The target is an ESAT-6-like protein from Mycolicibacterium: MVDNSLRVNPDALVDGAQQLKNTHEELTALLTKVAAGQDSLRAVWTGSAASRANSNWSTLHDAFTAHIDQLADHAQDLHTAATAYRDRDQQSQAALDQQM

The starting nanobody, numbered sequentially rather than by an antibody scheme: QVQLQESGGGLVQAGGSLRLSCAVSGIDRGPGLMYWYRQAPGKQRELVAIITFFGSANYADSAKGRFTISRDNTKNTVYLQMDNLKPEDTAVYYCNAVVNSRDYWGQGTQVTVSS

Here is the predicted structure of the unmutated complex.
């Protein structure tokens, strides 16, 4: 529900951060399987196929790491916003201004 | 400059516990992904656990059920709680992160598990 002002529920922001955490958990599980050699496809392939899979791993790992750092930045921003919203009840801008 | 420093290693008897710490300095927000690796003598370095900024974690098969990775973002510190230790867990343990597309490693902490 949206009116003429942005209404932010701190509990909804925490729930959003939890959904980001759950998504990151699924992604780290995939990364762990690929990195730790638990991929049964890698155990079957040798030679040129293994070499091509390793190159694709490096590309995926780098993109994955950058993406997770971006999500961590977004989650930090959401947490900061939730804190600032609760402080607004007391008409305080101090914590938000310190972040700027 | 980003620095990672491990601590908490030592000698422990089989069945015992240790808690490793990795303090991250030189950055404001802790890294999005943090890793624990280990390397036993004569073996390749292997992944032990991964944790995200949110505390979501995953583990290599060798660590599942016995090790717990956690983090405290107010201290920029990541932990590895190791329970029910076995002689096979003897290794140098390293923490690792990628920050701004650069790979950072701690200097490692020795864990020795005696029978």

All structures and binding effects here are computed predictions, not experimental measurements.

## Mutant 1: S101R + D103G

In the starting binder, neither S101 nor D103, both in CDR3, has a steady target contact. The predicted effect is strongly positive, and this becomes the running best.

The pose shifts: R101 grazes target D62, A66, H67 and Q70, and the G103 backbone hydrogen-bonds to D62. Binder Y35 and Y37 gain hydrogen bonds, although R29 loses its salt bridge to target D69. Adding a positive charge and removing a negative one probably suits this acidic stretch of the target.

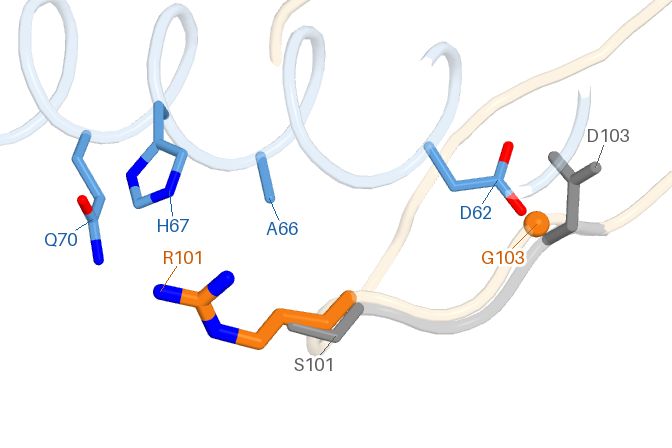
S101R + D103G near target D62, A66, H67 and Q70, with the old binder laid onto the new pose (old side chains gray, new orange, target blue). Here and below, any dashes link polar atoms that lie close in one sampled model; the text goes by what most predictions agree on, which may be fewer bonds.

## Mutant 2: F53V + V98I

Binder F53 in CDR2 brushes target H24, A72 and Q76, while V98 in CDR3 packs against D62 and T65. The pair has a large negative predicted effect and is dropped.

V53 only skims target A72, and I98 rests on T65 and D69. These modest changes do not explain so large a loss.

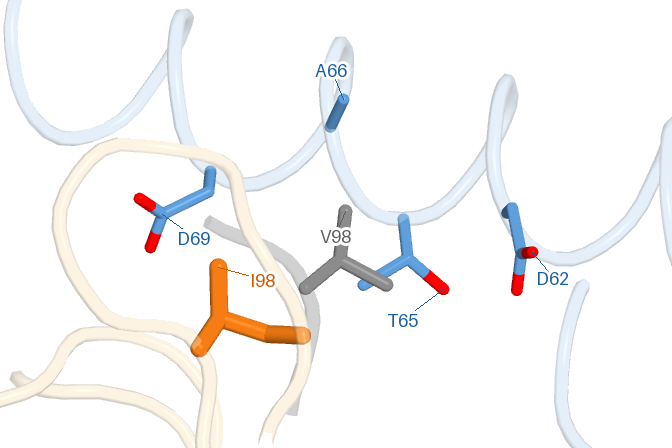
V98I beside target D62, T65, A66 and D69.

## Mutant 3: G32S + I50Y + F53V + V98I

The previous pair returns with substitutions at binder G32 (CDR1), which lightly touches target D69, and I50 (CDR2), which lies on T28 and T32. The predicted effect is positive, and all four enter the running best.

In a shifted pose, S32 hydrogen-bonds to target D69, as does the R101 backbone. Y50 covers T28 and T32, V53 reaches Q76, and I98 meets T65 and D69. Comparison with mutant 2 credits G32S and I50Y jointly; a new hydroxyl and a broad ring may settle the binder differently on the helices.

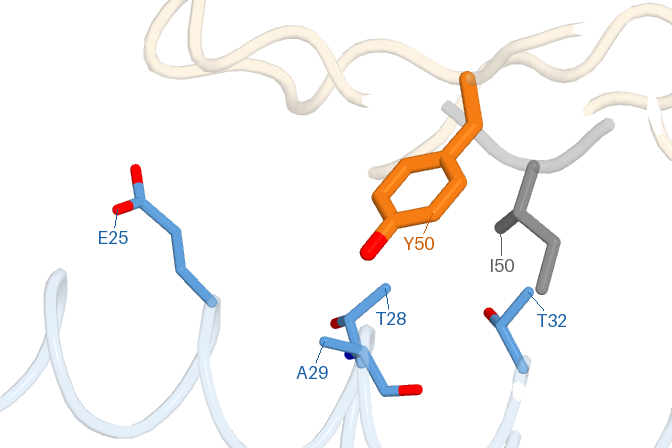
I50Y beside target E25, T28, A29 and T32.

## Mutant 4: G30P + T52S

Binder G30 in CDR1 makes no lasting contact, and T52 in CDR2 leans on target H24. Together the substitutions have a positive predicted effect, giving a new running best.

P30 also stays off the target and S52 only grazes H24, but binder S32 now packs against target D69. Proline may stiffen CDR1 in a useful shape, though neither substitution is tested alone.

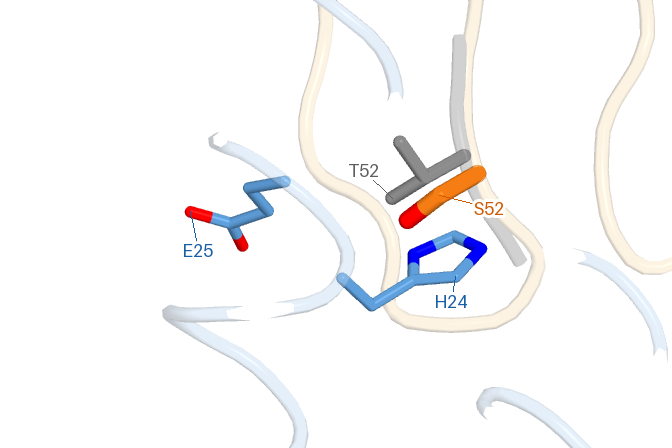
T52S beside target H24 and E25.

## Mutant 5: Y50W + F54Y + I98L + R101F

Binder Y50 covers target T28 and T32, F54 in CDR2 sits among K21, H24, A72, A75 and Q76, and I98 touches T65 and D69. R101 now forms salt bridges with D69 and D73. The predicted effect is strongly negative, so the running best stands.

No reliable pose emerges. Phenylalanine cannot replace arginine's salt bridges, but the other substitutions may contribute too.

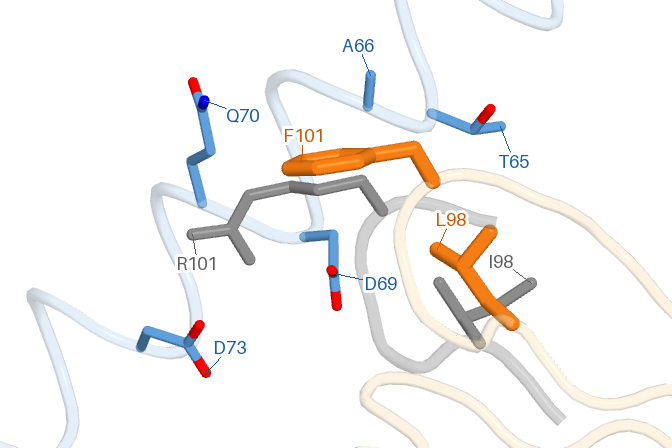
R101F + I98L near target T65, A66, D69, Q70 and D73.

## Mutant 6: F54W + S56E

Binder F54 occupies the patch around target H24 and A72, and S56 in CDR2 hydrogen-bonds to E25. Here the predicted effect is negative, and neither substitution is kept.

W54 retains the same neighbours, but E56 puts a negative charge next to target E25, so repulsion is a likely cause. Binder Y35 also loses its hydrogen bond to target T32.

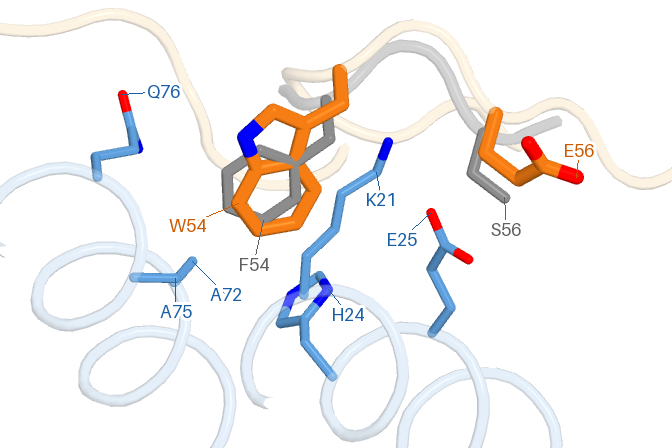
F54W + S56E near target K21, H24, E25, A72, A75 and Q76.

## Mutant 7: S32A + R101S

Binder S32 and R101 both hold target D69, and R101 also pairs with D73. Replacing them has a large negative predicted effect, leaving the running best unchanged.

The complex cannot be modelled with confidence. Alanine lacks the hydroxyl and serine lacks the charge, which probably loosens the hold on D69 from both loops.

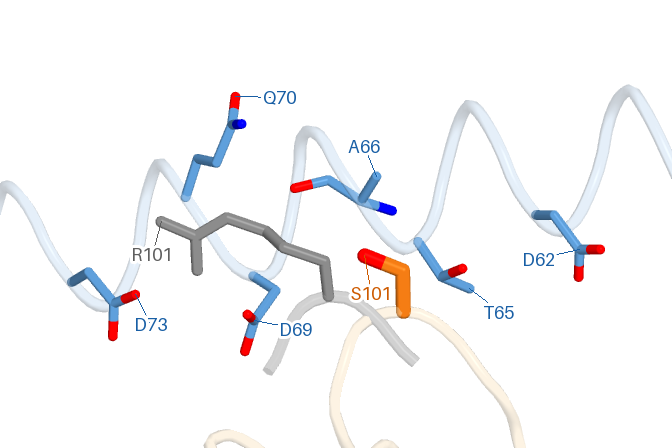
R101S near target D62, T65, A66, D69, Q70 and D73.

## Mutant 8: Y50I + V53I + I98V + G103S

Binder Y50 rests on target T28 and T32, V53 on Q76, and I98 on T65 and D69; G103 no longer has a steady contact. The set is discarded, its predicted effect being strongly negative.

The binder shifts. I50 keeps only target T32 and V98 only T65, while I53 and S103 brush A72 and D62 respectively. Binder F54 leaves target A75 and Q76. Smaller side chains at 50 and 98 may support the earlier pose less well.

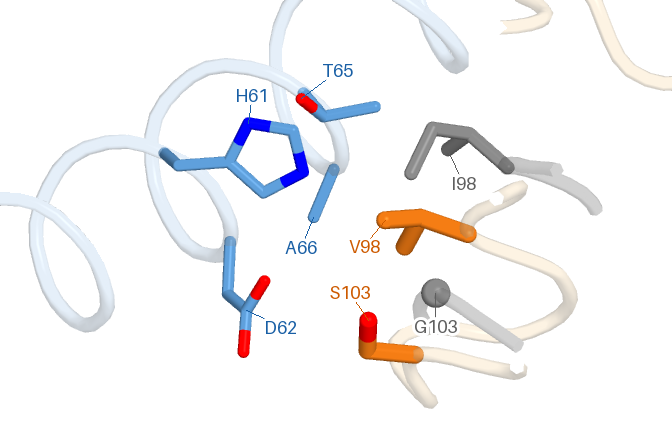
I98V + G103S near target H61, D62, T65 and A66, with the old binder laid onto the new pose.

## Mutant 9: S32R + Y35F + F54M + I98M

In CDR1, binder S32 and Y35 hydrogen-bond to target D69 and T32 respectively; F54 packs around A72 and I98 against T65. The prediction is a large negative effect, and the running best stays.

The pose is uncertain. Y35F removes a bonding hydroxyl, arginine may crowd position 32, and flexible methionines may pack less snugly.

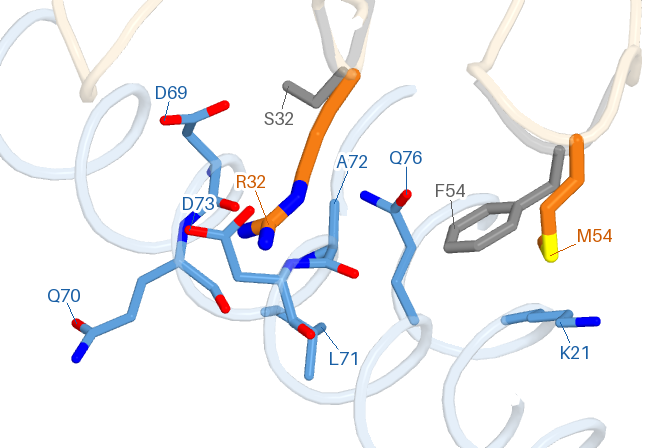
F54M + S32R laid onto the earlier pose, near target K21, D69, A72, D73 and Q76.

## Mutant 10: R29M + R101K

Binder R29 in CDR1 forms a salt bridge with target D73, and R101 with both D69 and D73. Strongly negative in predicted effect, this mutant is set aside.

It has no dependable pose. Methionine is uncharged, and lysine may not span the aspartates as arginine's broad guanidinium group does. Either change could be responsible.

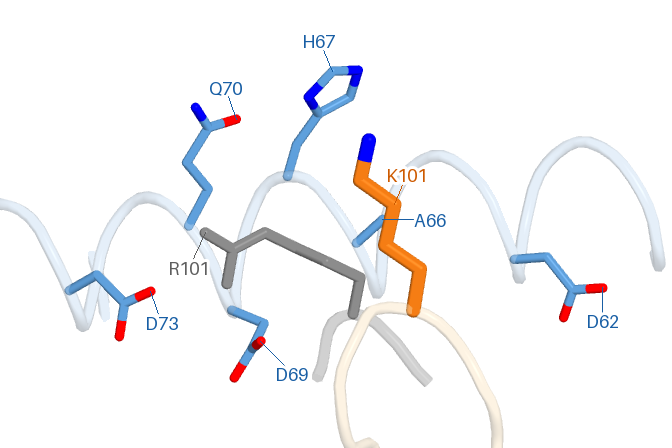
R101K laid onto the earlier pose, near target D62, A66, D69, Q70 and D73.

## Mutant 11: L33F + R101P

Binder L33 in CDR1 packs against target H24 and T28, and R101 bonds to D69 through both side chain and backbone. The predicted effect is large and negative, so neither substitution carries forward.

The binder's placement is unresolved. Proline has neither a charge nor a backbone NH, and phenylalanine may be too bulky at 33.

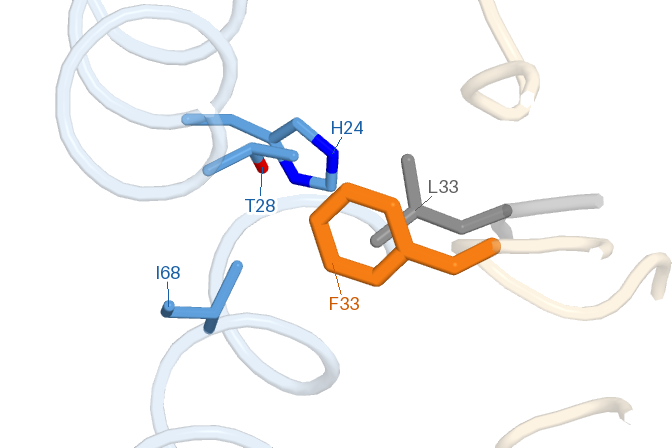
L33F beside target H24, T28 and I68.

## Mutant 12: R29T + F54S

Binder R29 pairs with target D73, while F54 lies between H24 and the alanines A72 and A75. The running best survives, as the predicted effect is strongly negative.

No convincing complex forms in the model, plausibly because short polar side chains replace both a salt bridge and a broad packing surface.

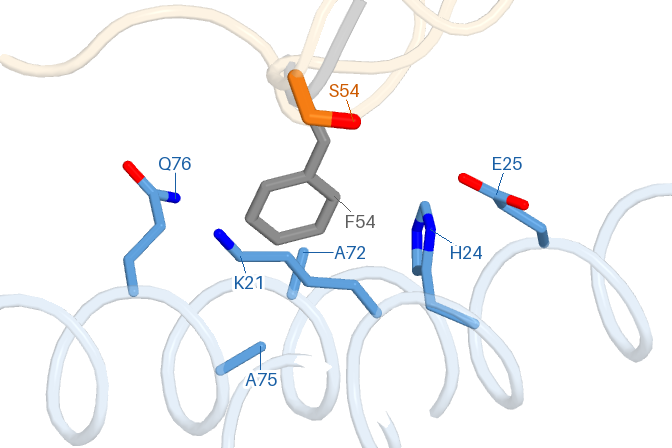
F54S laid onto the earlier pose, near target K21, H24, E25, A72, A75 and Q76.

## Mutant 13: Y50I + S56G

Both positions are in the binder's CDR2: Y50 covers target T28 and T32, and S56 hydrogen-bonds to E25. A large negative effect is predicted, and the pair is dropped.

I50 packs against target T28, L31 and T32, and G56 bonds to E25 through its backbone. However, the pose shifts, costing binder Y35 and the R101 backbone their hydrogen bonds. As in mutant 8, tyrosine may matter for the orientation it supports.

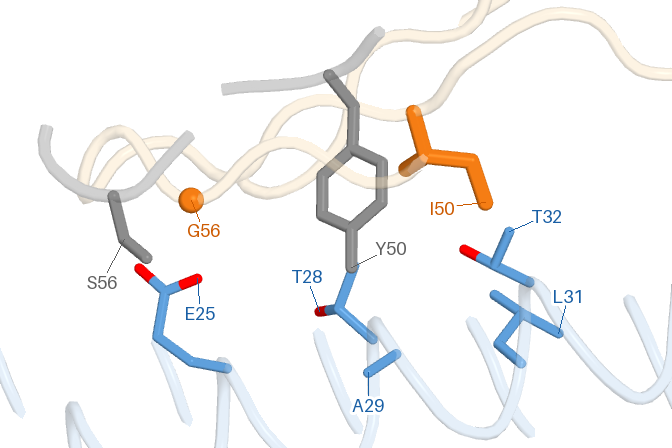
Y50I + S56G near target E25, T28, A29, L31 and T32.

## Mutant 14: R29Y + Y50P

Binder R29 contacts target D73, and Y50 contacts T28 and T32. With a strongly negative predicted effect, the mutant does not displace the running best.

Its pose is unreliable. Tyrosine cannot form the salt bridge, and proline may distort the strand leading into CDR2.

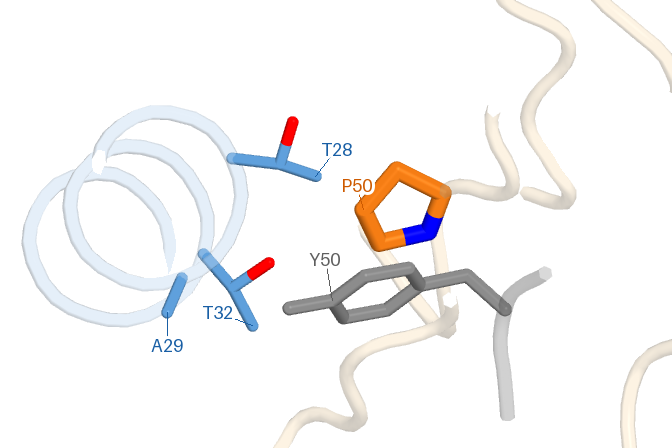
Y50P beside target T28, A29 and T32.

## Mutant 15: R29N + I98L

Binder R29 bridges to target D73, and I98 packs against T65 and D69. The predicted effect is again strongly negative, and both are left as they were.

No clear binding arrangement results. Leucine is a mild change, so the lost charge is the likelier cause, though the two are not separated.

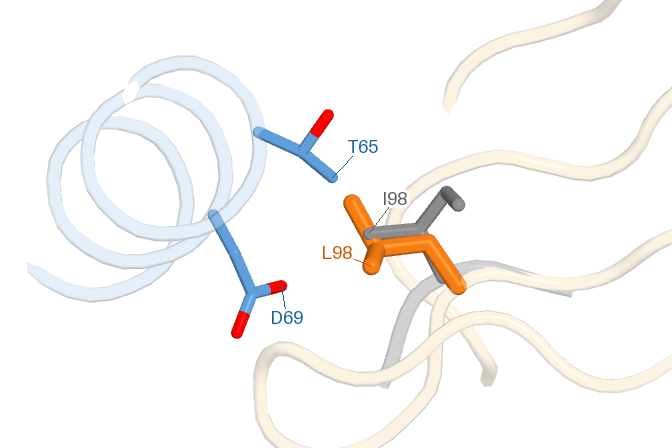
I98L beside target T65 and D69.

## Mutant 16: S32G + R101S

Binder S32 offers target D69 a hydroxyl, and R101 offers it a positive charge. This combination has a large negative predicted effect and is not kept.

The model finds no trustworthy pose. Glycine was tolerated at 32 in mutant 1, with R101 present, which casts suspicion on losing the arginine.

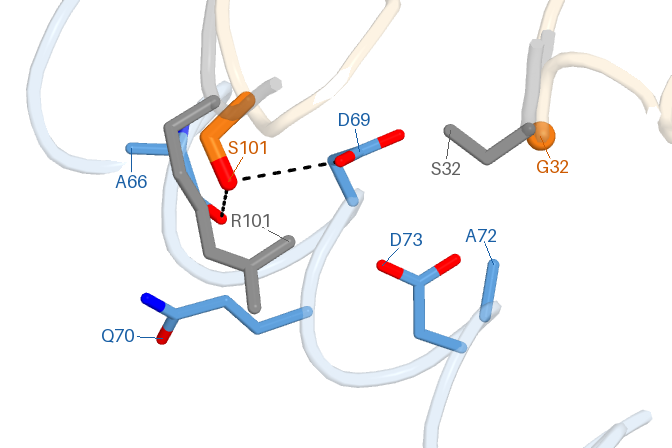
R101S + S32G near target A66, D69, Q70, A72 and D73.

## Mutant 17: S32N + F54Y

Binder S32 sits against target D69, and F54 against the patch around A72 and A75. The running best holds, for the predicted effect is strongly negative.

These seemingly conservative changes leave the pose undetermined. Asparagine may be too large for serine's place, or tyrosine's hydroxyl may be buried without a partner.

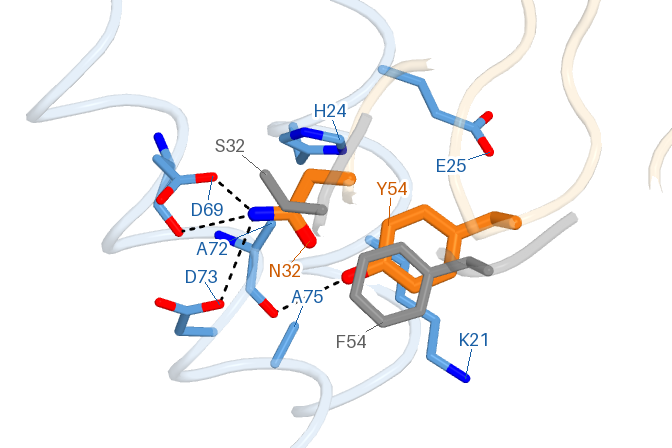
F54Y + S32N near target K21, H24, E25, D69, A72, D73 and A75.

## Mutant 18: Y50I + R101S

Binder Y50 lies on target T28 and T32, and R101 engages D69 and D73. Restoring both starting residues has a large negative predicted effect, so the mutant is dropped.

No confident placement is found. Other mutants carrying Y50I retain a pose, suggesting that R101 helps anchor the complex.

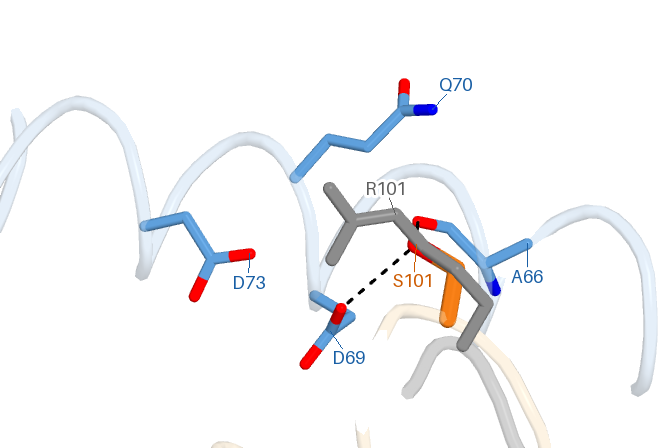
R101S beside target A66, D69, Q70 and D73.

## What the predictions favor

The best design is mutant 4, which carries G30P + G32S + I50Y + T52S + F53V + V98I + S101R + D103G: QVQLQESGGGLVQAGGSLRLSCAVSGIDRPPSLMYWYRQAPGKQRELVAYISVFGSANYADSAKGRFTISRDNTKNTVYLQMDNLKPEDTAVYYCNAIVNRRGYWGQGTQVTVSS

Its predicted binding is far better than that of the start, and its modelled interface is moderately confident.

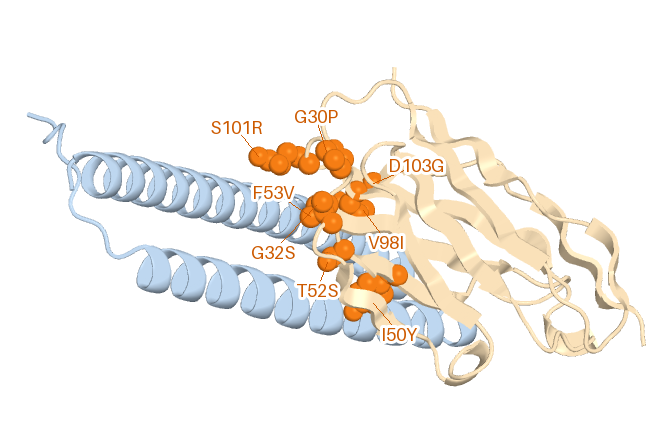
The final complex, target pale blue and binder pale orange, with side chains that differ from the start as orange spheres.

The predictions favor arginines at binder positions 29 and 101 facing target D69 and D73, supported by a small hydrogen-bonding serine at 32. They also favor packing along the helices: F54 between target H24 and A72, L33 on H24 and T28, Y50 on T28 and T32, V53 on Q76, and I98 on T65 and D69. Hydroxyls at binder Y35 and S56 serve target T32 and E25.

They disfavor replacing either arginine, placing an acid opposite target E25, enlarging binder residue 32, or exchanging the rings at 50 and 54. Because substitutions always came in groups, each single-position preference remains an inference.